The target is a cell division protein from Klebsiella.

Target sequence: MTDSLPVRLLPTEILAGAAIRSRDITLGDDPGINGQLWDPQRIDITAQQGTWERWTVRADRPQSFHIEGVMFQVRNVNGSAPFPEDRGWKDTVWIDGQVELLVYYNQPSWPHFPFQYLSQTLELADRGSIGQILVNPAP

Starting nanobody sequence: EVQLQASGGGLVQAGGSLRLSCAASRSIPLFDTMGWYRQAPGKQRELVASIILVDFTIYPDSVKGRFAISRDNAENTVYLQMNSLKPEDTAVYYCNTEDMDGREFWGQGTQVTVSS

In silico complex, binder last:
């Protein structure tokens, strides 16, 4: 029989009232994320499959932001409710100012092939506005 | 597929309160988004409140601080507590769910009328 999605496993963690992990992400005018250039040898974020986090992503200039392999909802745009085009589960968001994302790690990354998160402004991405997320499989 | 039934609307004086309920025909996964929307005559349907998980909520500025969404997973029900009601809140109120694939399911509306 087909199992349901692992949503049932998540209620226990949420119901226990565990503090959700929060991250501040800055996409600057200069290349780099949080001031760090892409380094294929560095894991910037380690996460667990089946968990979720709150990300606050600020862009110094308007740009598109993408996270591979995960899904997120935009929960706040510059202090206000998101417009309809920003609602729902997404992997990419246009940021003019600051957004708050609910990020869900629904699948693990492959060993040695972490997911990337990046600015989709080609100049910034080409010059290293890319980070890496390792998502460990659920126990 | 889920079936949704909104109830609790009615006529109320300005400054009053109402509590809307949205009963679902089955349990709703925590990662499905549940929401309340409203549509006044001649206007576009607009979001009033949204909730995902237990307490990740969204409110537009027009209702923030006056309305509160909550969910009761044991009862498969979502609530909208509406306080300090204004005539501008008069509308048909709808609840919906959206799954992770973007599929939406909508309930029938319940009329809320706020008299001055």
């Amino acid at each position: 029989m087909t199992d349901s999605l692992p949503v049932r496993l998540l209620p226990t963690e949420i119901l226990a009232g565990a503090a959700i992990r929060s991250r501040d992400i800055t996409l600057g005018d200069d290349p780099g994320i949080n001031g760090q250039l892409w380094d294929p040898q560095r894991i910037d974020i380690t996460a667990q499959q089946g968990t979720w986090e709150r990300w606050t992503v600020r862009a110094d200039r308007p740009q598109s932001f993408h996270i591979e392999g995960v899904m997120f909802q935009v929960r706040n745009v510059n202090g206000s409710a998101p417009f309809p085009e920003d609602r729902g589960w997404k992997d990419t968001v246009w940021i003019d100012g600051q957004v708050e994302l609910l990020v869900y790690y629904n699948q693990p990354s492959w060993p040695h092939f972490p997911f990337q998160y990046l600015s989709q402004t080609l100049e910034l991405a080409d010059r290293g506005s890319i980070g890496q997320i390792l998502v460990n499989p659920a126990p | 597929e889920v079936q949704l039934q909104a109830s609790g609307g009615g006529l109320v004086q300005a400054g009053g309160s109402l509590r809307l309920s949205c009963a679902a025909s089955r349990s709703i996964p925590l990662f499905d988004t549940m929401g309340w929307y409203r549509q006044a005559p001649g206007k576009q349907r607009e979001l009033v409140a949204s909730i995902i998980l237990v307490d990740f909520t969204i409110y537009p500025d027009s209702v923030k601080g006056r309305f509160a969404i909550s969910r009761d997973n044991a009862e498969n029900t979502v609530y909208l507590q509406m306080n300090s009601l204004k005539p501008e809140d008069t509308a048909v109120y709808y609840c919906n769910t959206e799954d992770m694939d973007g599929r939406e399911f909508w309930g029938q509306g319940t009329q809320v009328t706020v008299s001055s």

All structures and binding effects described here are inferred by computation, not observed in experiments.

What does Phe31Leu do to the starting nanobody? Phe31, in CDR1, rests against the target's Leu10, Trp52, Trp89 and Tyr104, and its backbone hydrogen bonds to Trp89.

Prediction: Computed binding hardly moves, so the start remains the incumbent, the best design so far. Leucine touches only Trp89 and Tyr104, which suggests that the ring's wider reach adds little.

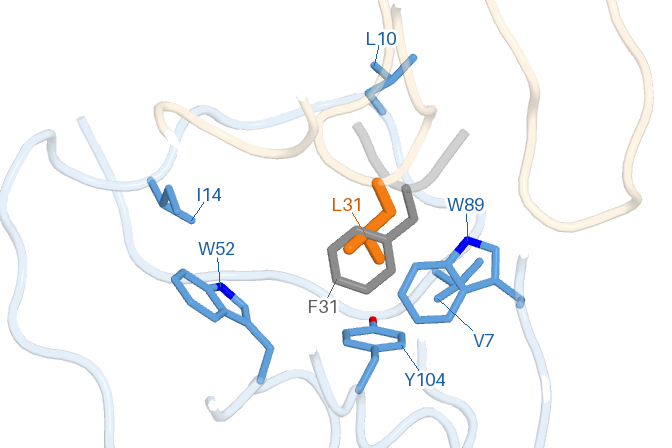
Phe31Leu near target Leu10, Trp52, Trp89 and Tyr104, with the old side chain gray, the new one orange and target residues blue. These views use one predicted model apiece and draw its polar contacts as dashes; the discussion ignores those that don't recur across predictions.

How does Leu53Trp/Phe56Leu fare in CDR2? Leu53 touches the target's Ile14, Trp52 and Leu102. Phe56 meets Ile20, Trp52, Arg54 and Leu102, with a backbone hydrogen bond to Arg75.

Prediction: The design comes out far behind, with no reliable binding pose. Tryptophan may crowd one site or leucine may underfill the other, but the two effects cannot be separated.

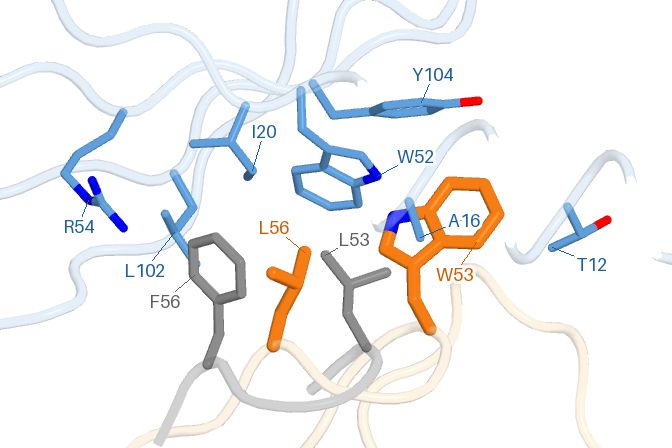
Leu53Trp/Phe56Leu beside target Ile20, Trp52, Arg54 and Leu102.

What about Phe31Val/Asp101Ser? This shrinks the CDR1 residue facing the target's Trp52, Trp89 and Tyr104, and removes a CDR3 charge that has no lasting target contact.

Prediction: Computed binding goes up, and this becomes the incumbent. Val31 touches target Trp52 and Tyr104, while Trp52 gains contact with binder Ile52 and loses it with binder Phe56. A smaller residue may let the loops settle differently, though either substitution could be responsible.

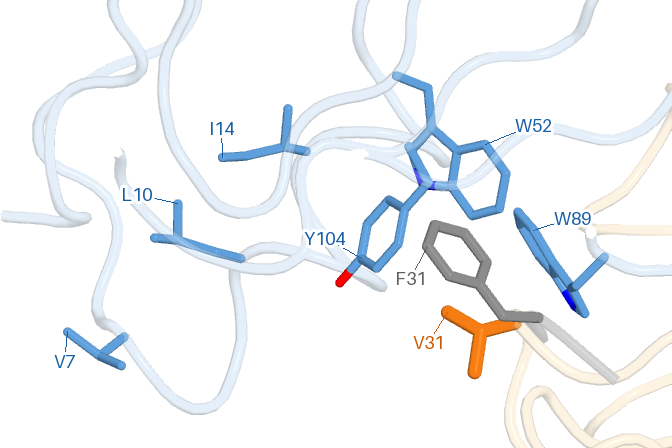
Phe31Val among target Leu10, Trp52, Trp89 and Tyr104.

Where does Leu30Ala/Ile58Arg lead? Leu30 in CDR1 has no steady partner, whereas Ile58 in CDR2 lies against the target's Arg75, Ala81 and Pro82.

Prediction: The predicted loss is large, and the nanobody cannot be placed with confidence. A long, positive side chain beside the target's own Arg75 is a plausible cause, although Leu30Ala may contribute.

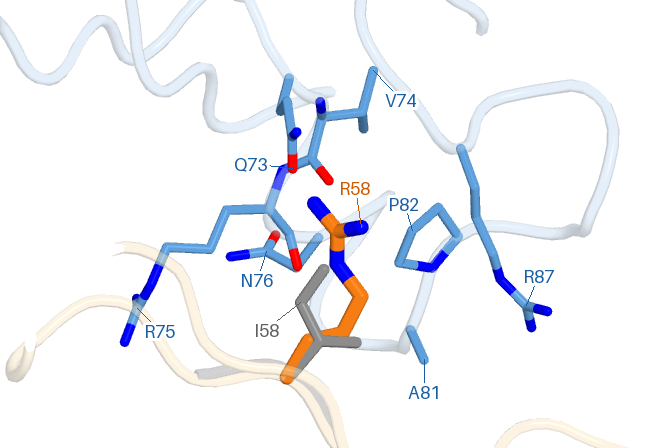
Ile58Arg overlaid on the incumbent's pose, near target Arg75, Ala81 and Pro82.

What happens with Phe56His/Ile58Lys? In the incumbent, Phe56 touches target Ile20, Arg54 and Leu102, and Ile58 touches Arg75, Ala81 and Pro82.

Prediction: The pair is predicted to weaken binding sharply, leaving no dependable pose. Histidine is a more polar partner for the target's hydrophobic side chains, and lysine again brings length and positive charge toward Arg75. Either could hurt.

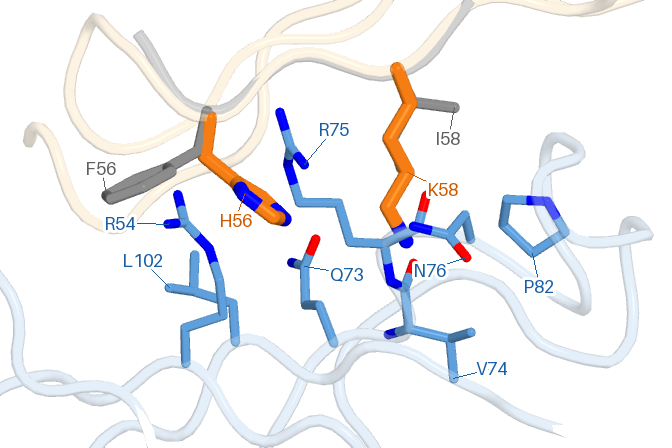
Phe56His/Ile58Lys overlaid on the incumbent's pose, with target Arg54, Arg75, Pro82 and Leu102.

Does Leu53Tyr make a difference? It puts an aromatic ring in place of a CDR2 leucine whose partner is now the target's Trp52.

Prediction: The substitution is predicted to be neutral and is not kept. Tyrosine leans on the same tryptophan, so the position seems to have room for a ring without rewarding it.

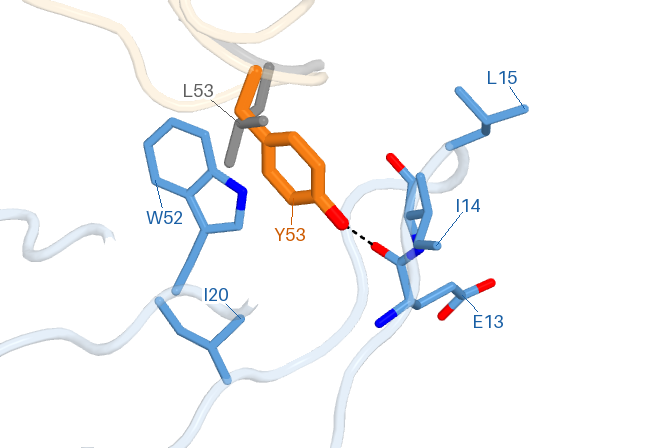
Leu53Tyr near target Ile14, Ile20 and Trp52.

What is the effect of Phe56Trp/Met100Leu? Phe56 sits on target Ile20, Arg54 and Leu102, while Met100 in CDR3 reaches target Met71, Trp89 and Tyr104.

Prediction: Computed binding goes down. The pose shifts, with Trp56 keeping the old partners and adding packing and a backbone hydrogen bond to Arg75, while Leu100 loses Met71. Branched leucine may lack methionine's reach, or the larger ring may nudge the binder out of place.

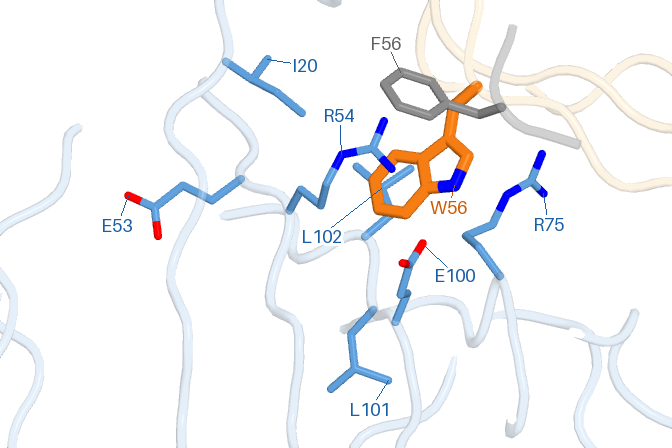
Phe56Trp with target Ile20, Arg54, Arg75 and Leu102.

How does Thr33Gln/Ile58Trp compare? Both side chains grow: Thr33 in CDR1 hydrogen bonds to the target's Gln73, and Ile58 adjoins its Arg75, Ala81 and Pro82.

Prediction: This comes out far behind in the prediction, and no convincing pose emerges. Glutamine may be too long to preserve the hydrogen bond, and tryptophan may be too bulky beside the target's loop.

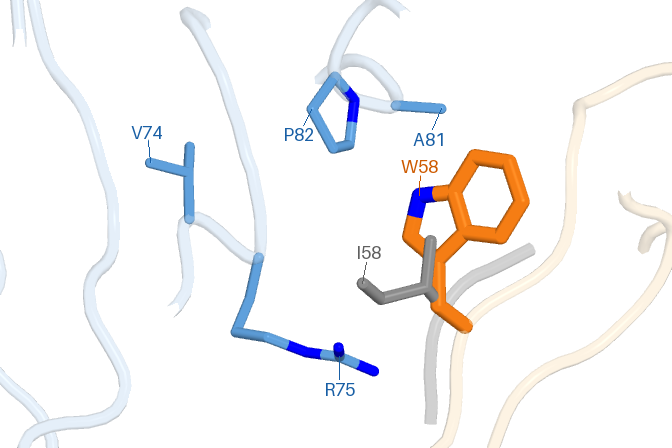
Ile58Trp next to target Val74, Arg75, Ala81 and Pro82.

What follows from Leu53Met/Met100Trp? Leu53 contacts the target's Trp52, and Met100 lies among its Met71, Trp89 and Tyr104.

Prediction: The combination is predicted to be strongly deleterious, and its placement is uncertain. Since position 53 accepts tyrosine, a rigid tryptophan replacing flexible Met100 is the likelier cause, but neither substitution is tested alone.

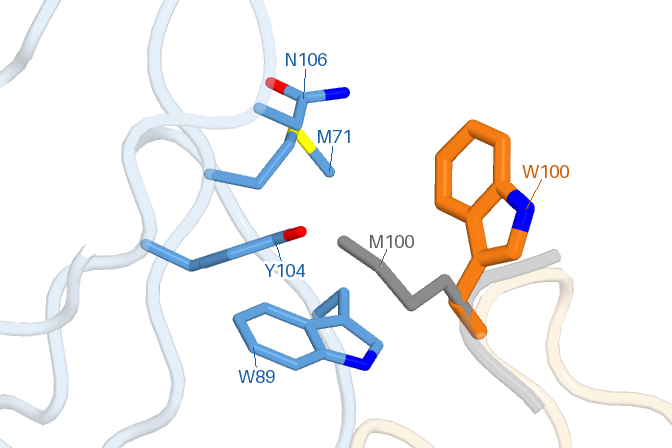
Met100Trp beside target Met71, Trp89 and Tyr104.

What does Leu30Gln/Val31Leu do in CDR1? Leu30 makes no persistent contact, and Val31 touches the target's Trp52 and Tyr104.

Prediction: It is predicted to weaken binding. Leu31 keeps both partners and adds a backbone hydrogen bond to target Trp89, but the pose moves and binder Phe56 loses target Ile20. Extra bulk at 31 may disturb the fit elsewhere, though Gln30 could also play a part.

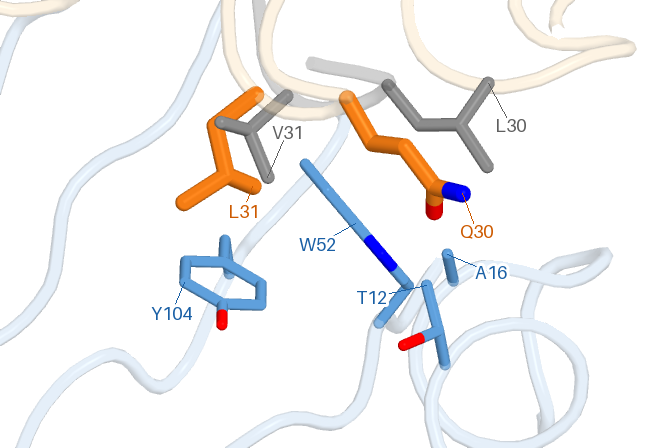
Leu30Gln/Val31Leu near target Thr12, Ala16, Trp52 and Tyr104.

And Phe56Met/Ile58Gln? Flexible side chains replace the ring on target Ile20, Arg54 and Leu102 and the isoleucine on target Arg75, Ala81 and Pro82.

Prediction: Computed binding falls steeply, without a trustworthy pose. Neither new residue is charged, so charge repulsion cannot explain this one. Losing the ring at 56 or lengthening the side chain at 58 might.

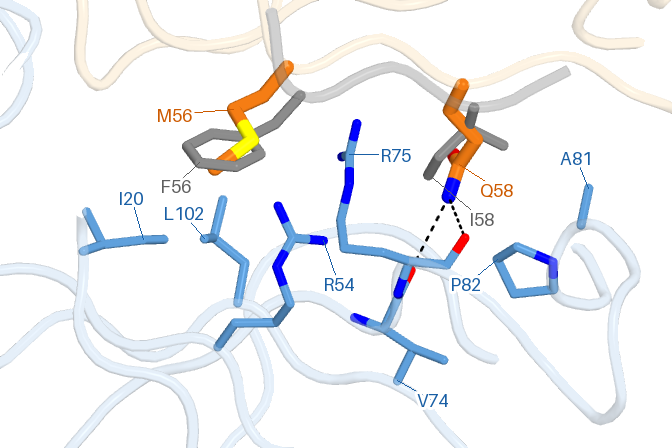
Phe56Met/Ile58Gln with target Ile20, Arg54, Arg75, Ala81 and Leu102.

What about Ile58Ser on its own? A short side chain with a hydroxyl replaces the hydrophobic one against the target's Arg75, Ala81 and Pro82.

Prediction: A large predicted gain makes this the incumbent. Ser58 hydrogen bonds to both the backbone and side chain of Arg75 and still touches Ala81. Arg75 also gains a hydrogen bond from binder Ser50 and packing from binder Ile52, while binder Tyr59 bonds backbone to backbone with Ala81. In exchange, Val31 loses target Tyr104 and Ile52 loses target Trp52. Serine probably lets CDR2 draw close enough to make these polar contacts, which would fit the losses in designs with arginine, lysine, tryptophan or glutamine here.

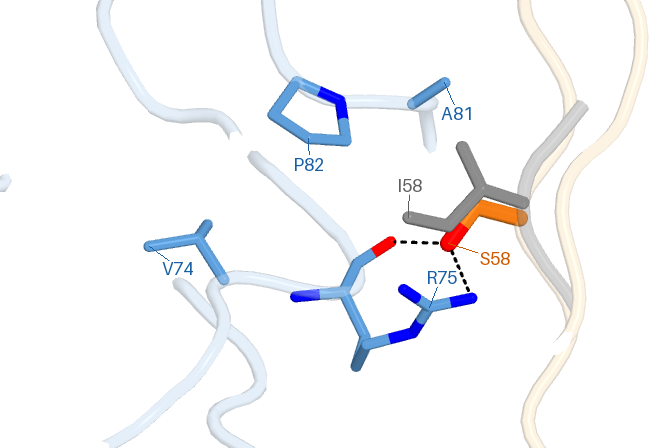
Ile58Ser alongside target Val74, Arg75, Ala81 and Pro82.

How does Val31Gly/Val54Thr fare? Val31 now rests only on the target's Trp52, and Val54 in CDR2 has no regular target partner.

Prediction: The pair is predicted to strengthen binding and takes over as the incumbent. Gly31 only grazes Trp52 and Trp89, and Thr54 finds no steady contact, so the contacts do not explain the gain. Less bulk or more backbone freedom at 31 may help, but the credit could belong to either substitution.

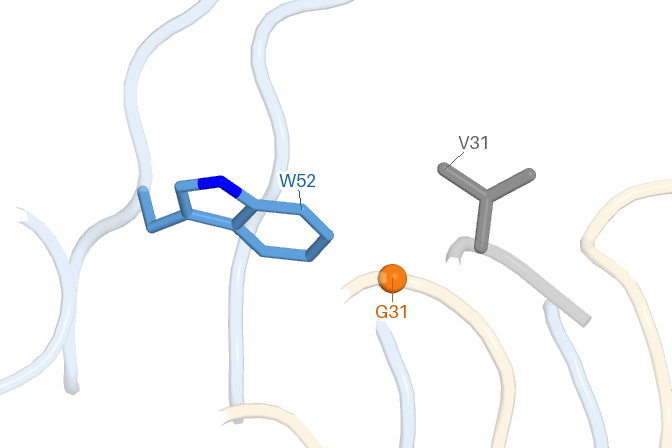
Val31Gly beside target Trp52.

What happens with Ser50Gly? It removes the CDR2 hydroxyl that hydrogen bonds to the target's Arg75.

Prediction: Computed binding goes down sharply, and the pose becomes unreliable. This lone substitution suggests that the bond to Arg75 matters, although glycine may also loosen the binder's backbone.

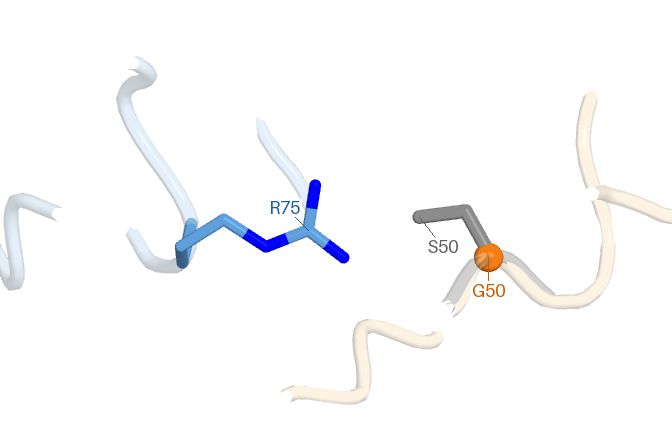
Ser50Gly overlaid on the incumbent's pose, with target Arg75.

Where does Ser50Tyr/Asp55Met land? Tyrosine carries a hydroxyl much farther out than Ser50, which bonds to target Arg75. Asp55, also in CDR2, has no stable contact.

Prediction: It lands far behind in the prediction, with no well-defined pose. Together with the glycine design, this suggests that position 50 needs a hydroxyl at short reach, though Asp55Met may share the blame.

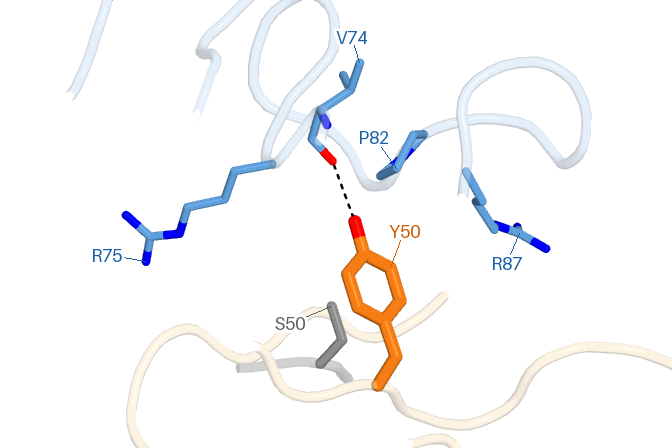
Ser50Tyr near target Val74, Arg75, Pro82 and Arg87.

What does Thr57Tyr change? This CDR2 threonine only brushes the target's Arg75 and Asn76.

Prediction: Computed binding stays about level, and the incumbent stands. Tyr57 makes a backbone hydrogen bond to Asn76, and binder Ser58 adds packing against Arg75. Extra contacts evidently need not add up to a predicted gain.

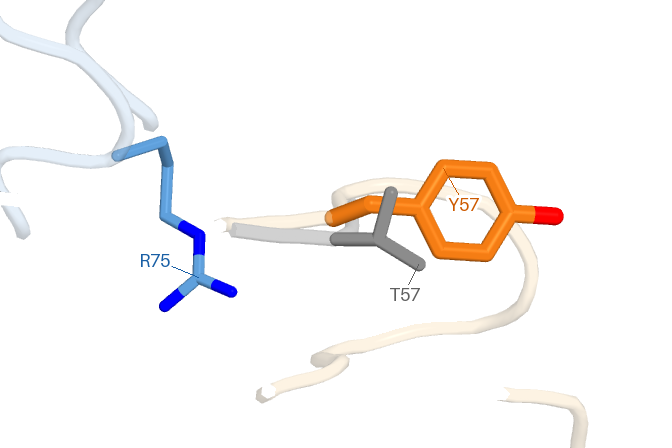
Thr57Tyr next to target Arg75.

What comes of Gly31Glu/Tyr59Glu? Gly31 lightly touches the target's Trp52 and Trp89, while Tyr59 in CDR2 shares a backbone hydrogen bond with its Ala81.

Prediction: The result is a large predicted loss. Glu31 presses against Trp52, and Glu59 loses the hydrogen bond, scarcely reaching Ala81. Both a charge against an aromatic surface and the broken backbone pairing are plausible costs.

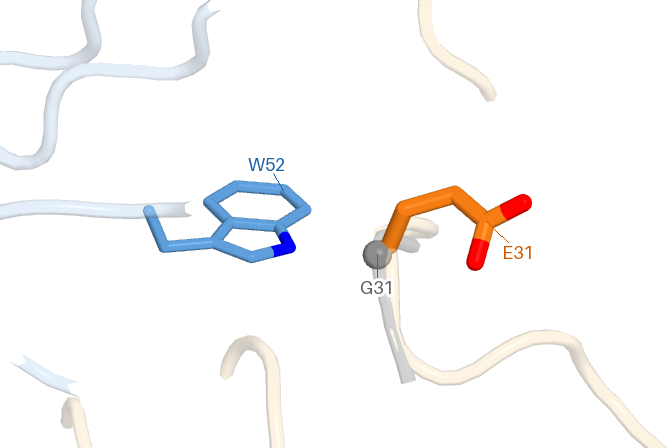
Gly31Glu beside target Trp52.

The best design overall carries Phe31Gly/Val54Thr/Ile58Ser/Asp101Ser. It comes out far ahead of the start in the prediction, with a confidently modelled interface.

Final nanobody sequence: EVQLQASGGGLVQAGGSLRLSCAASRSIPLGDTMGWYRQAPGKQRELVASIILTDFTSYPDSVKGRFAISRDNAENTVYLQMNSLKPEDTAVYYCNTEDMSGREFWGQGTQVTVSS

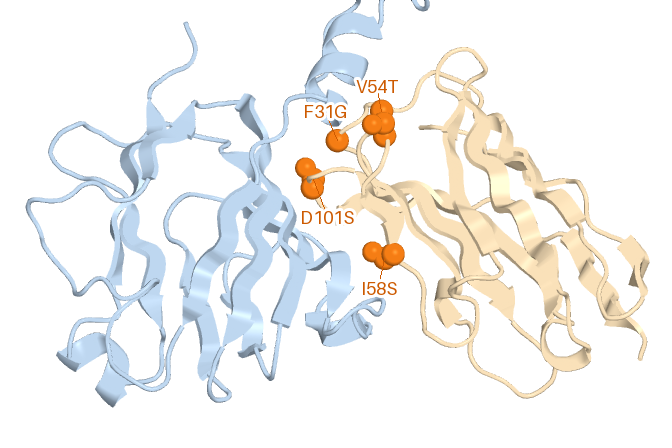
The whole final complex, with the target pale blue, the binder pale orange and side chains that differ from the start as orange spheres.

The predictions favor a binder that meets the target's Arg75 with short hydrogen-bonding side chains, Ser50 and Ser58. Single substitutions support both, making this the firmest lesson. Further hydrogen bonds join binder Tyr59 to target Ala81, Thr33 to Gln73, and framework Asp61 and Lys64 to Ser80 and the Gly79 backbone, respectively.

Hydrophobic side chains carry the rest. Binder Ile52, Leu53 and Phe56 gather around target Leu102, and Met100 spans target Trp52, Met71, Trp89 and Tyr104. Framework Leu47 lies against target Arg87, though neither it nor Ile52 is varied. Position 53 accepts leucine or tyrosine. On the weaker evidence of paired substitutions, the predictions favor keeping phenylalanine at 56 and flexible methionine at 100, with a small, uncharged residue at 31. They argue against long or bulky side chains at 58, removing or enlarging the serine at 50, and placing glutamates at 31 and 59 together.